The target is a metal-dependent transcriptional regulator from Archaeoglobi.

Target sequence: MSTMDTEFIIRTLFKAHESGNYVIGPSYLAEELEIPKSTAQKILLRLSELGYGFYVEKKGFILSEHGLREGKKILRKHRLLECLLEDLGLDKSEICEEASKIDLALGDGLERLIEERYGKRERCPCGKPIPSF

Starting binder sequence: PLTPEERDLLAYREFNASEGKDPAARLRMFRFIDKQVEEAGPEFFADYDPNADMTPEELAAYRAQ

All structures and binding effects described here are computed predictions, and none should be taken as an experimental measurement.

The first variant puts leucine in place of Glu19, in a binder loop. The starting binder, our working design for now, cannot be placed reliably on the target, so its contacts are unknown. Provided this swap is present, the binder's hold is predicted to loosen. The placement stays uncertain, leaving no contacts to explain why, and Glu19 is kept.

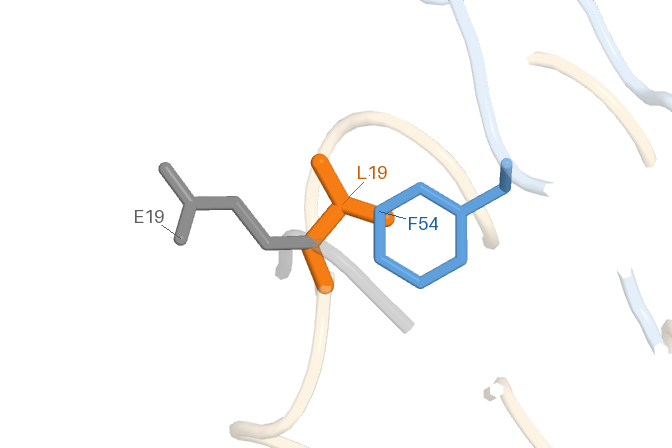
Leucine (orange) in place of binder Glu19 (gray), with target Phe54 in blue. Each close-up shows one of several predicted models, with close polar atoms joined by dashes; the text counts only contacts that most of the models share.

Leucine in place of Glu19 now comes with tryptophan in place of Asp53, another acidic loop residue of the binder. In this variant, the modelled hold is weaker. The added hydrophobic surface produces no settled binding position, and both swaps are dropped.

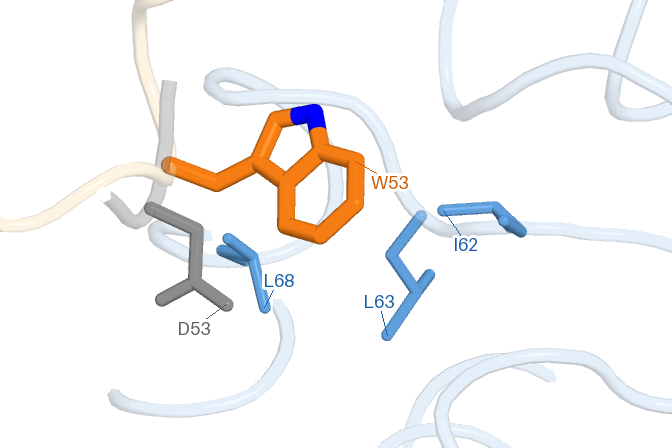
Tryptophan in place of Asp53, with the old binder overlaid on the new pose and target Ile62, Leu63 and Leu68 shown.

Phenylalanine in place of Tyr48 removes a hydroxyl from a binder loop while preserving the ring. Think of it as neutral for predicted binding. With the docking still unresolved, this says little about the hydroxyl's role. Tyr48 stays.

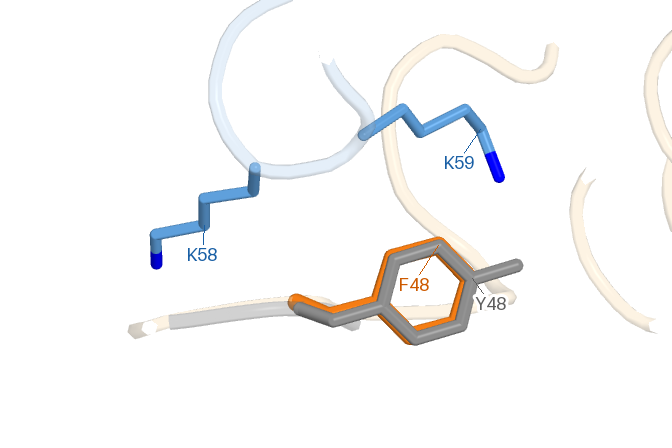
Phenylalanine in place of Tyr48, with target Lys58 and Lys59.

Aspartate in place of Arg13 reverses a charge on the binder's first helix. With this swap present, the hold is expected to stay about the same. No dependable interface emerges in which to judge either charge, and the working design keeps arginine.

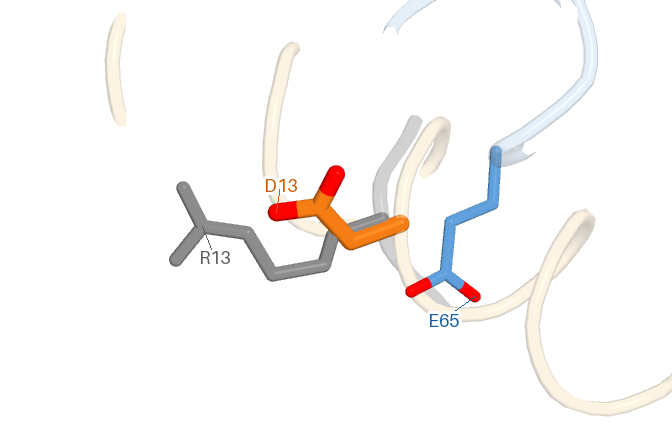
Aspartate in place of Arg13, with target Glu65.

The next variant has lysine in place of Asn16 on the binder's first helix and serine in place of Phe45 in a loop. In this variant, the predicted hold is weaker. Either the added charge or the lost ring could be responsible, but the binder's position is too uncertain to tell. Neither swap is kept.

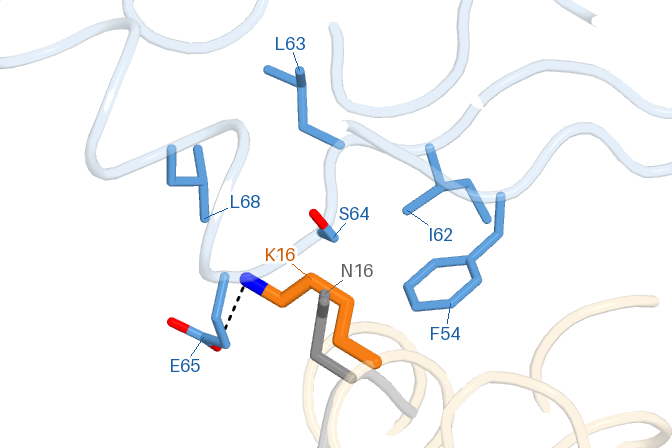
Lysine in place of Asn16, with target residues including Ser64 and Glu65.

Alanine in place of Glu5 trims an acidic side chain near the start of the binder's first helix. Think of this as making little difference to computed binding. Ala5 has no consistent contact with the target, which may be why. The working design is unchanged.

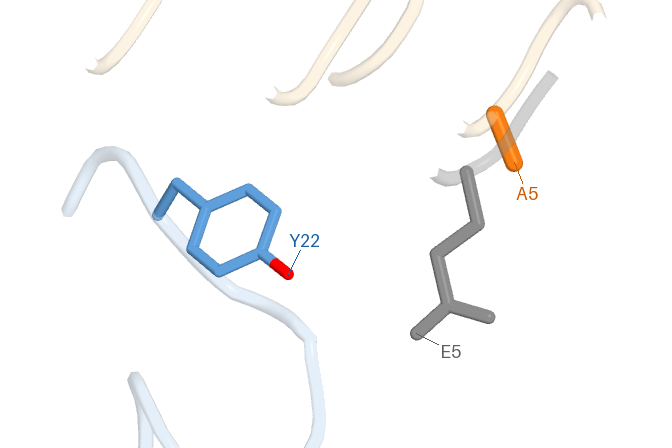
Alanine in place of Glu5, with target Tyr22.

Glutamine goes in place of both Phe44 and Tyr48, exchanging aromatic rings in the binder's loop for polar amides. Provided both swaps are present, the hold is predicted to loosen. The rings may help organize the loop, though there is no trustworthy docked structure to support that idea. Both rings stay.

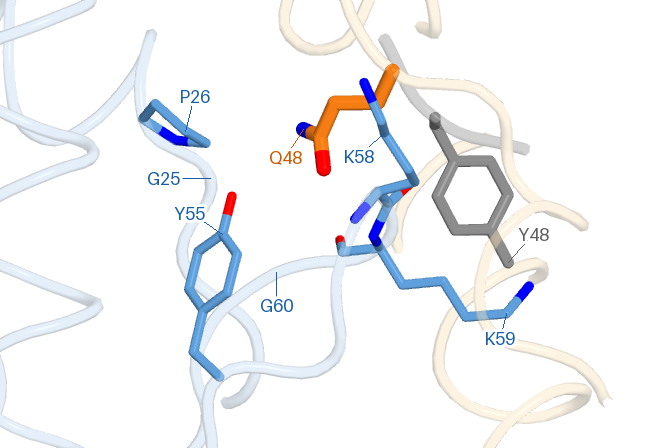
Glutamine in place of Tyr48, with target residues including Lys58 and Lys59.

Valine in place of Asn16 on the binder's first helix is paired with glutamine in place of Ile33 on its second. Neither old residue has contacts that can be assigned. In this variant, the modelled hold is far stronger, and the binder takes up a defined position. Val16 rests against target Ser64 and Glu65, while Gln33 lies against target Val23 and Lys59. Valine plausibly offers a compact packing surface, and glutamine a polar tip suited to the neighborhood of a lysine. Neither can take the credit alone, and both enter the working design.

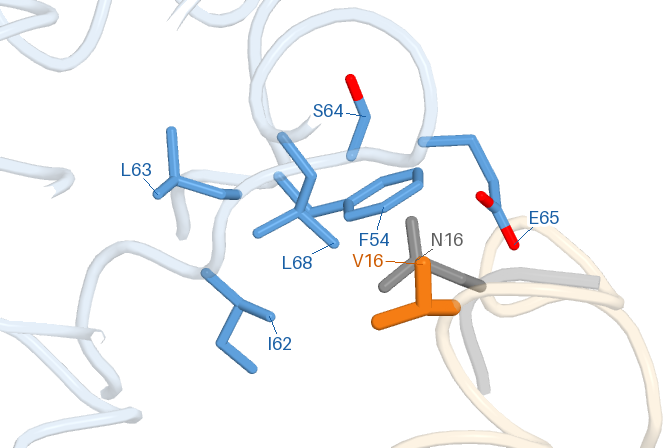
Valine in place of Asn16, with target residues including Ser64 and Glu65.

Methionine in place of Phe44 changes a binder loop residue that only grazes target Val23, Ser27 and Tyr28. Think of it as a large downgrade to predicted binding. The binder no longer docks reliably. Such faint contacts hardly explain the loss, so the rigid ring may instead support the binder's own shape in a way that flexible methionine or glutamine cannot. Phe44 is retained.

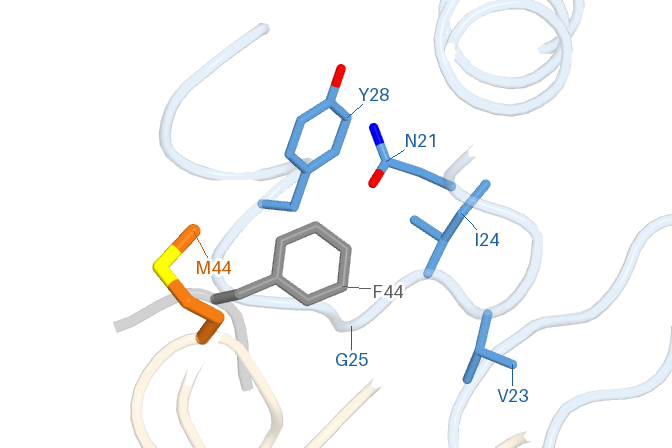
Methionine in place of Phe44, overlaid on the earlier pose, with target residues including Val23 and Tyr28.

Leucine in place of Phe32 alters a residue on the binder's second helix that leans on target Tyr22. Provided leucine is present, the hold is expected to tighten. Leu32 still meets that tyrosine, and binder Asp8 now joins it. Binder Phe45 gains contact with target Val23, binder Gln36 shifts its packing from target Tyr22 and Val23 to Asn21, and binder Glu19 leaves target Phe54. The smaller side chain may let its neighbors settle around this target loop. Leu32 is carried forward.

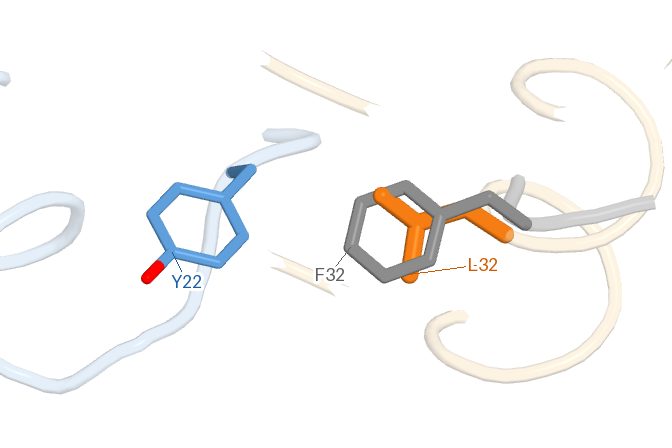
Leucine in place of Phe32, with target Tyr22.

Serine in place of Gln36 shortens a side chain on the binder's second helix. The glutamine touches target Asn21 and hydrogen-bonds to the backbone of target Gly20, Tyr22 and Val23. In the serine variant, the predicted hold is far weaker, and the binder loses its defined position. Glutamine's amide can both donate and accept hydrogen bonds at some distance from the helix, and serine is probably too short to bridge that gap. Gln36 stays.

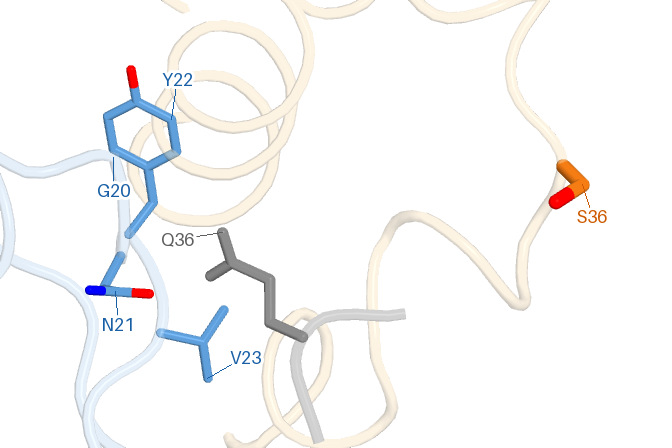
Serine in place of Gln36, overlaid on the earlier pose, with target Gly20, Asn21, Tyr22 and Val23.

Leucine in place of Tyr12 comes with tryptophan in place of Tyr48. From the binder's first helix, Tyr12 nestles against target His17, Tyr22 and Ile62 and hydrogen-bonds to the backbone of target Leu63. Tyr48, in the loop, lies against target Lys59. Think of the pair as a major downgrade to modelled binding.

Leu12 reaches only target Tyr22, whereas Trp48 keeps the lysine contact. Among other shifts, binder Asp8 and Leu32 both lose target Tyr22. The missing ring and hydroxyl at position 12 are the likelier cause, although neither swap is tested alone. Both are set aside.

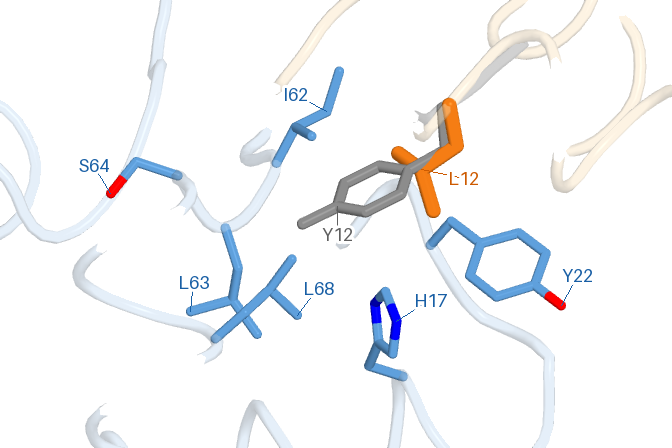
Leucine in place of Tyr12, with target residues including His17, Tyr22, Ile62 and Leu63.

Serine in place of Val16 is combined with valine in place of Ala52. The binder's helical Val16 sits against target Ser64 and Glu65, and its loop residue Ala52 against target Lys59. With both swaps present, the hold is predicted to loosen sharply. Ser16 trades that packing for a hydrogen bond to the backbone of target Glu65, and Val52 merely brushes target Glu57. A new hydrogen bond need not repay lost packing, since its partners must first give up water. Either swap could account for the decline, and neither is kept.

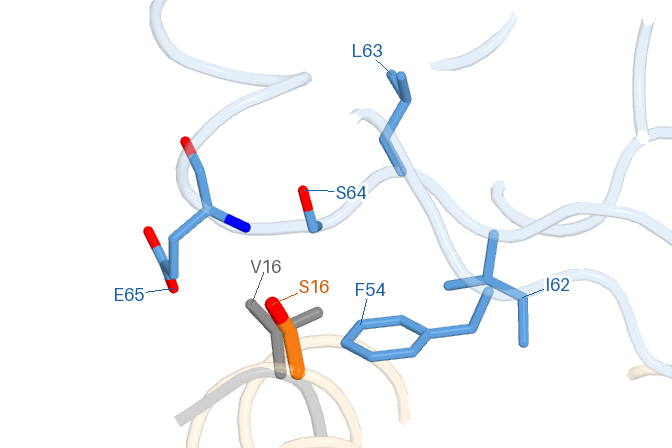
Serine in place of Val16, with target residues including Ser64 and Glu65.

On the binder's second helix, valine goes in place of Leu32 and tryptophan in place of Gln33. Leu32 contacts target Tyr22, while Gln33 touches target Val23 and Lys59 and hydrogen-bonds to the lysine. In this variant, the computed hold is weaker.

Trp33 spreads across target Val23, Val56, Lys59 and Ile62 and bonds to the lysine's backbone. However, Val32 scarcely reaches target Tyr22, and binder Asp8 loses it. The broader contact may fail to offset poorer packing there, or valine may suit the helix less well. The two effects cannot be separated, and Leu32 and Gln33 remain.

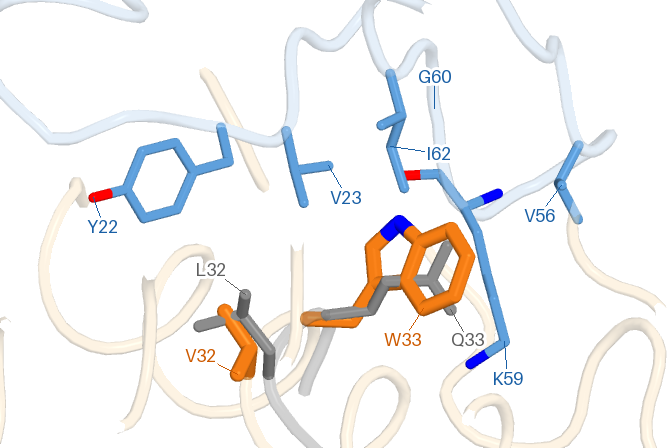
Tryptophan in place of Gln33 and valine in place of Leu32, with target residues including Tyr22, Val23 and Lys59.

Glutamate in place of Asn51 adds a negative charge at a binder loop position that just skims target Lys59. Think of it as a neutral swap for predicted binding. Glu51 is equally marginal, and binder Ala46 loses contact with target Lys37. Opposite charges probably gain little when they meet so loosely. The working design keeps Asn51.

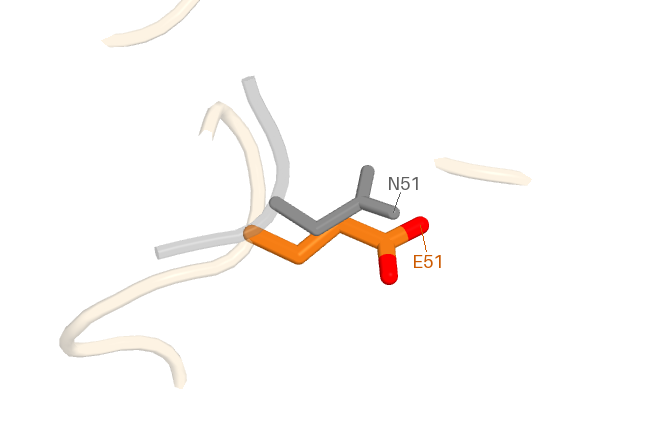
Glutamate in place of Asn51, with no target residue near enough to show.

Proline in place of Ala46 changes a binder loop residue that rests on target Lys37. Provided proline is present, the hold is predicted to tighten. Pro46 makes only glancing contact with target Ser27 and Lys37. Elsewhere, binder Gln33 gains a hydrogen bond to the backbone of target Lys59, and binder Gln36 regains packing against target Val23. Proline restricts backbone motion, so it may help indirectly by steadying the loop. The swap is kept.

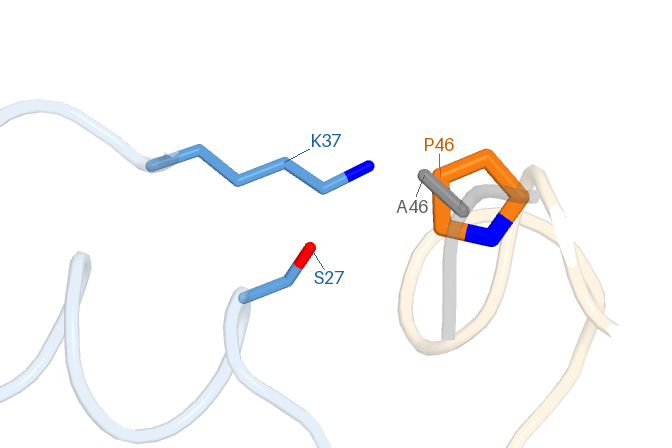
Proline in place of Ala46, with target Ser27 and Lys37.

The best design overall carries Val16, Leu32, Gln33 and Pro46. It has a confidently modelled interface and is predicted to bind far better than the starting binder.

Final sequence: PLTPEERDLLAYREFVASEGKDPAARLRMFRLQDKQVEEAGPEFFPDYDPNADMTPEELAAYRAQ

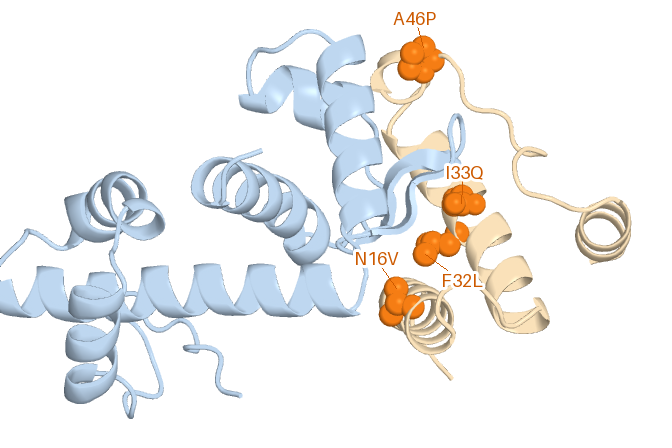
The final complex, with the target pale blue, the binder pale orange and the side chains that differ from the start as orange spheres.

The predictions favor a binder that combines fitted hydrophobic packing with hydrogen bonds to this target's backbone. On the first helix, that means tyrosine at 12, with its ring against target His17, Tyr22 and Ile62 and its hydroxyl reaching the Leu63 backbone. It also means a compact nonpolar residue at 16, beside target Ser64 and Glu65. On the second helix, they favor medium-sized leucine at 32 against target Tyr22, glutamine at 33 to bond with target Lys59, and a long amide at 36 for the backbone of target Gly20, Tyr22 and Val23. The preferences at 12, 16 and 33 rest on paired swaps and are less certain.

In the binder's long loop, the models favor phenylalanine at 44 and proline at 46, with Phe45 covering target Val23 to Gly25, and Tyr48 and Ala52 meeting target Lys59. They argue against shortening the side chains at 12 and 36, stripping rings from the loop, or assuming that a bulkier residue or an extra hydrogen bond will make up for packing lost elsewhere.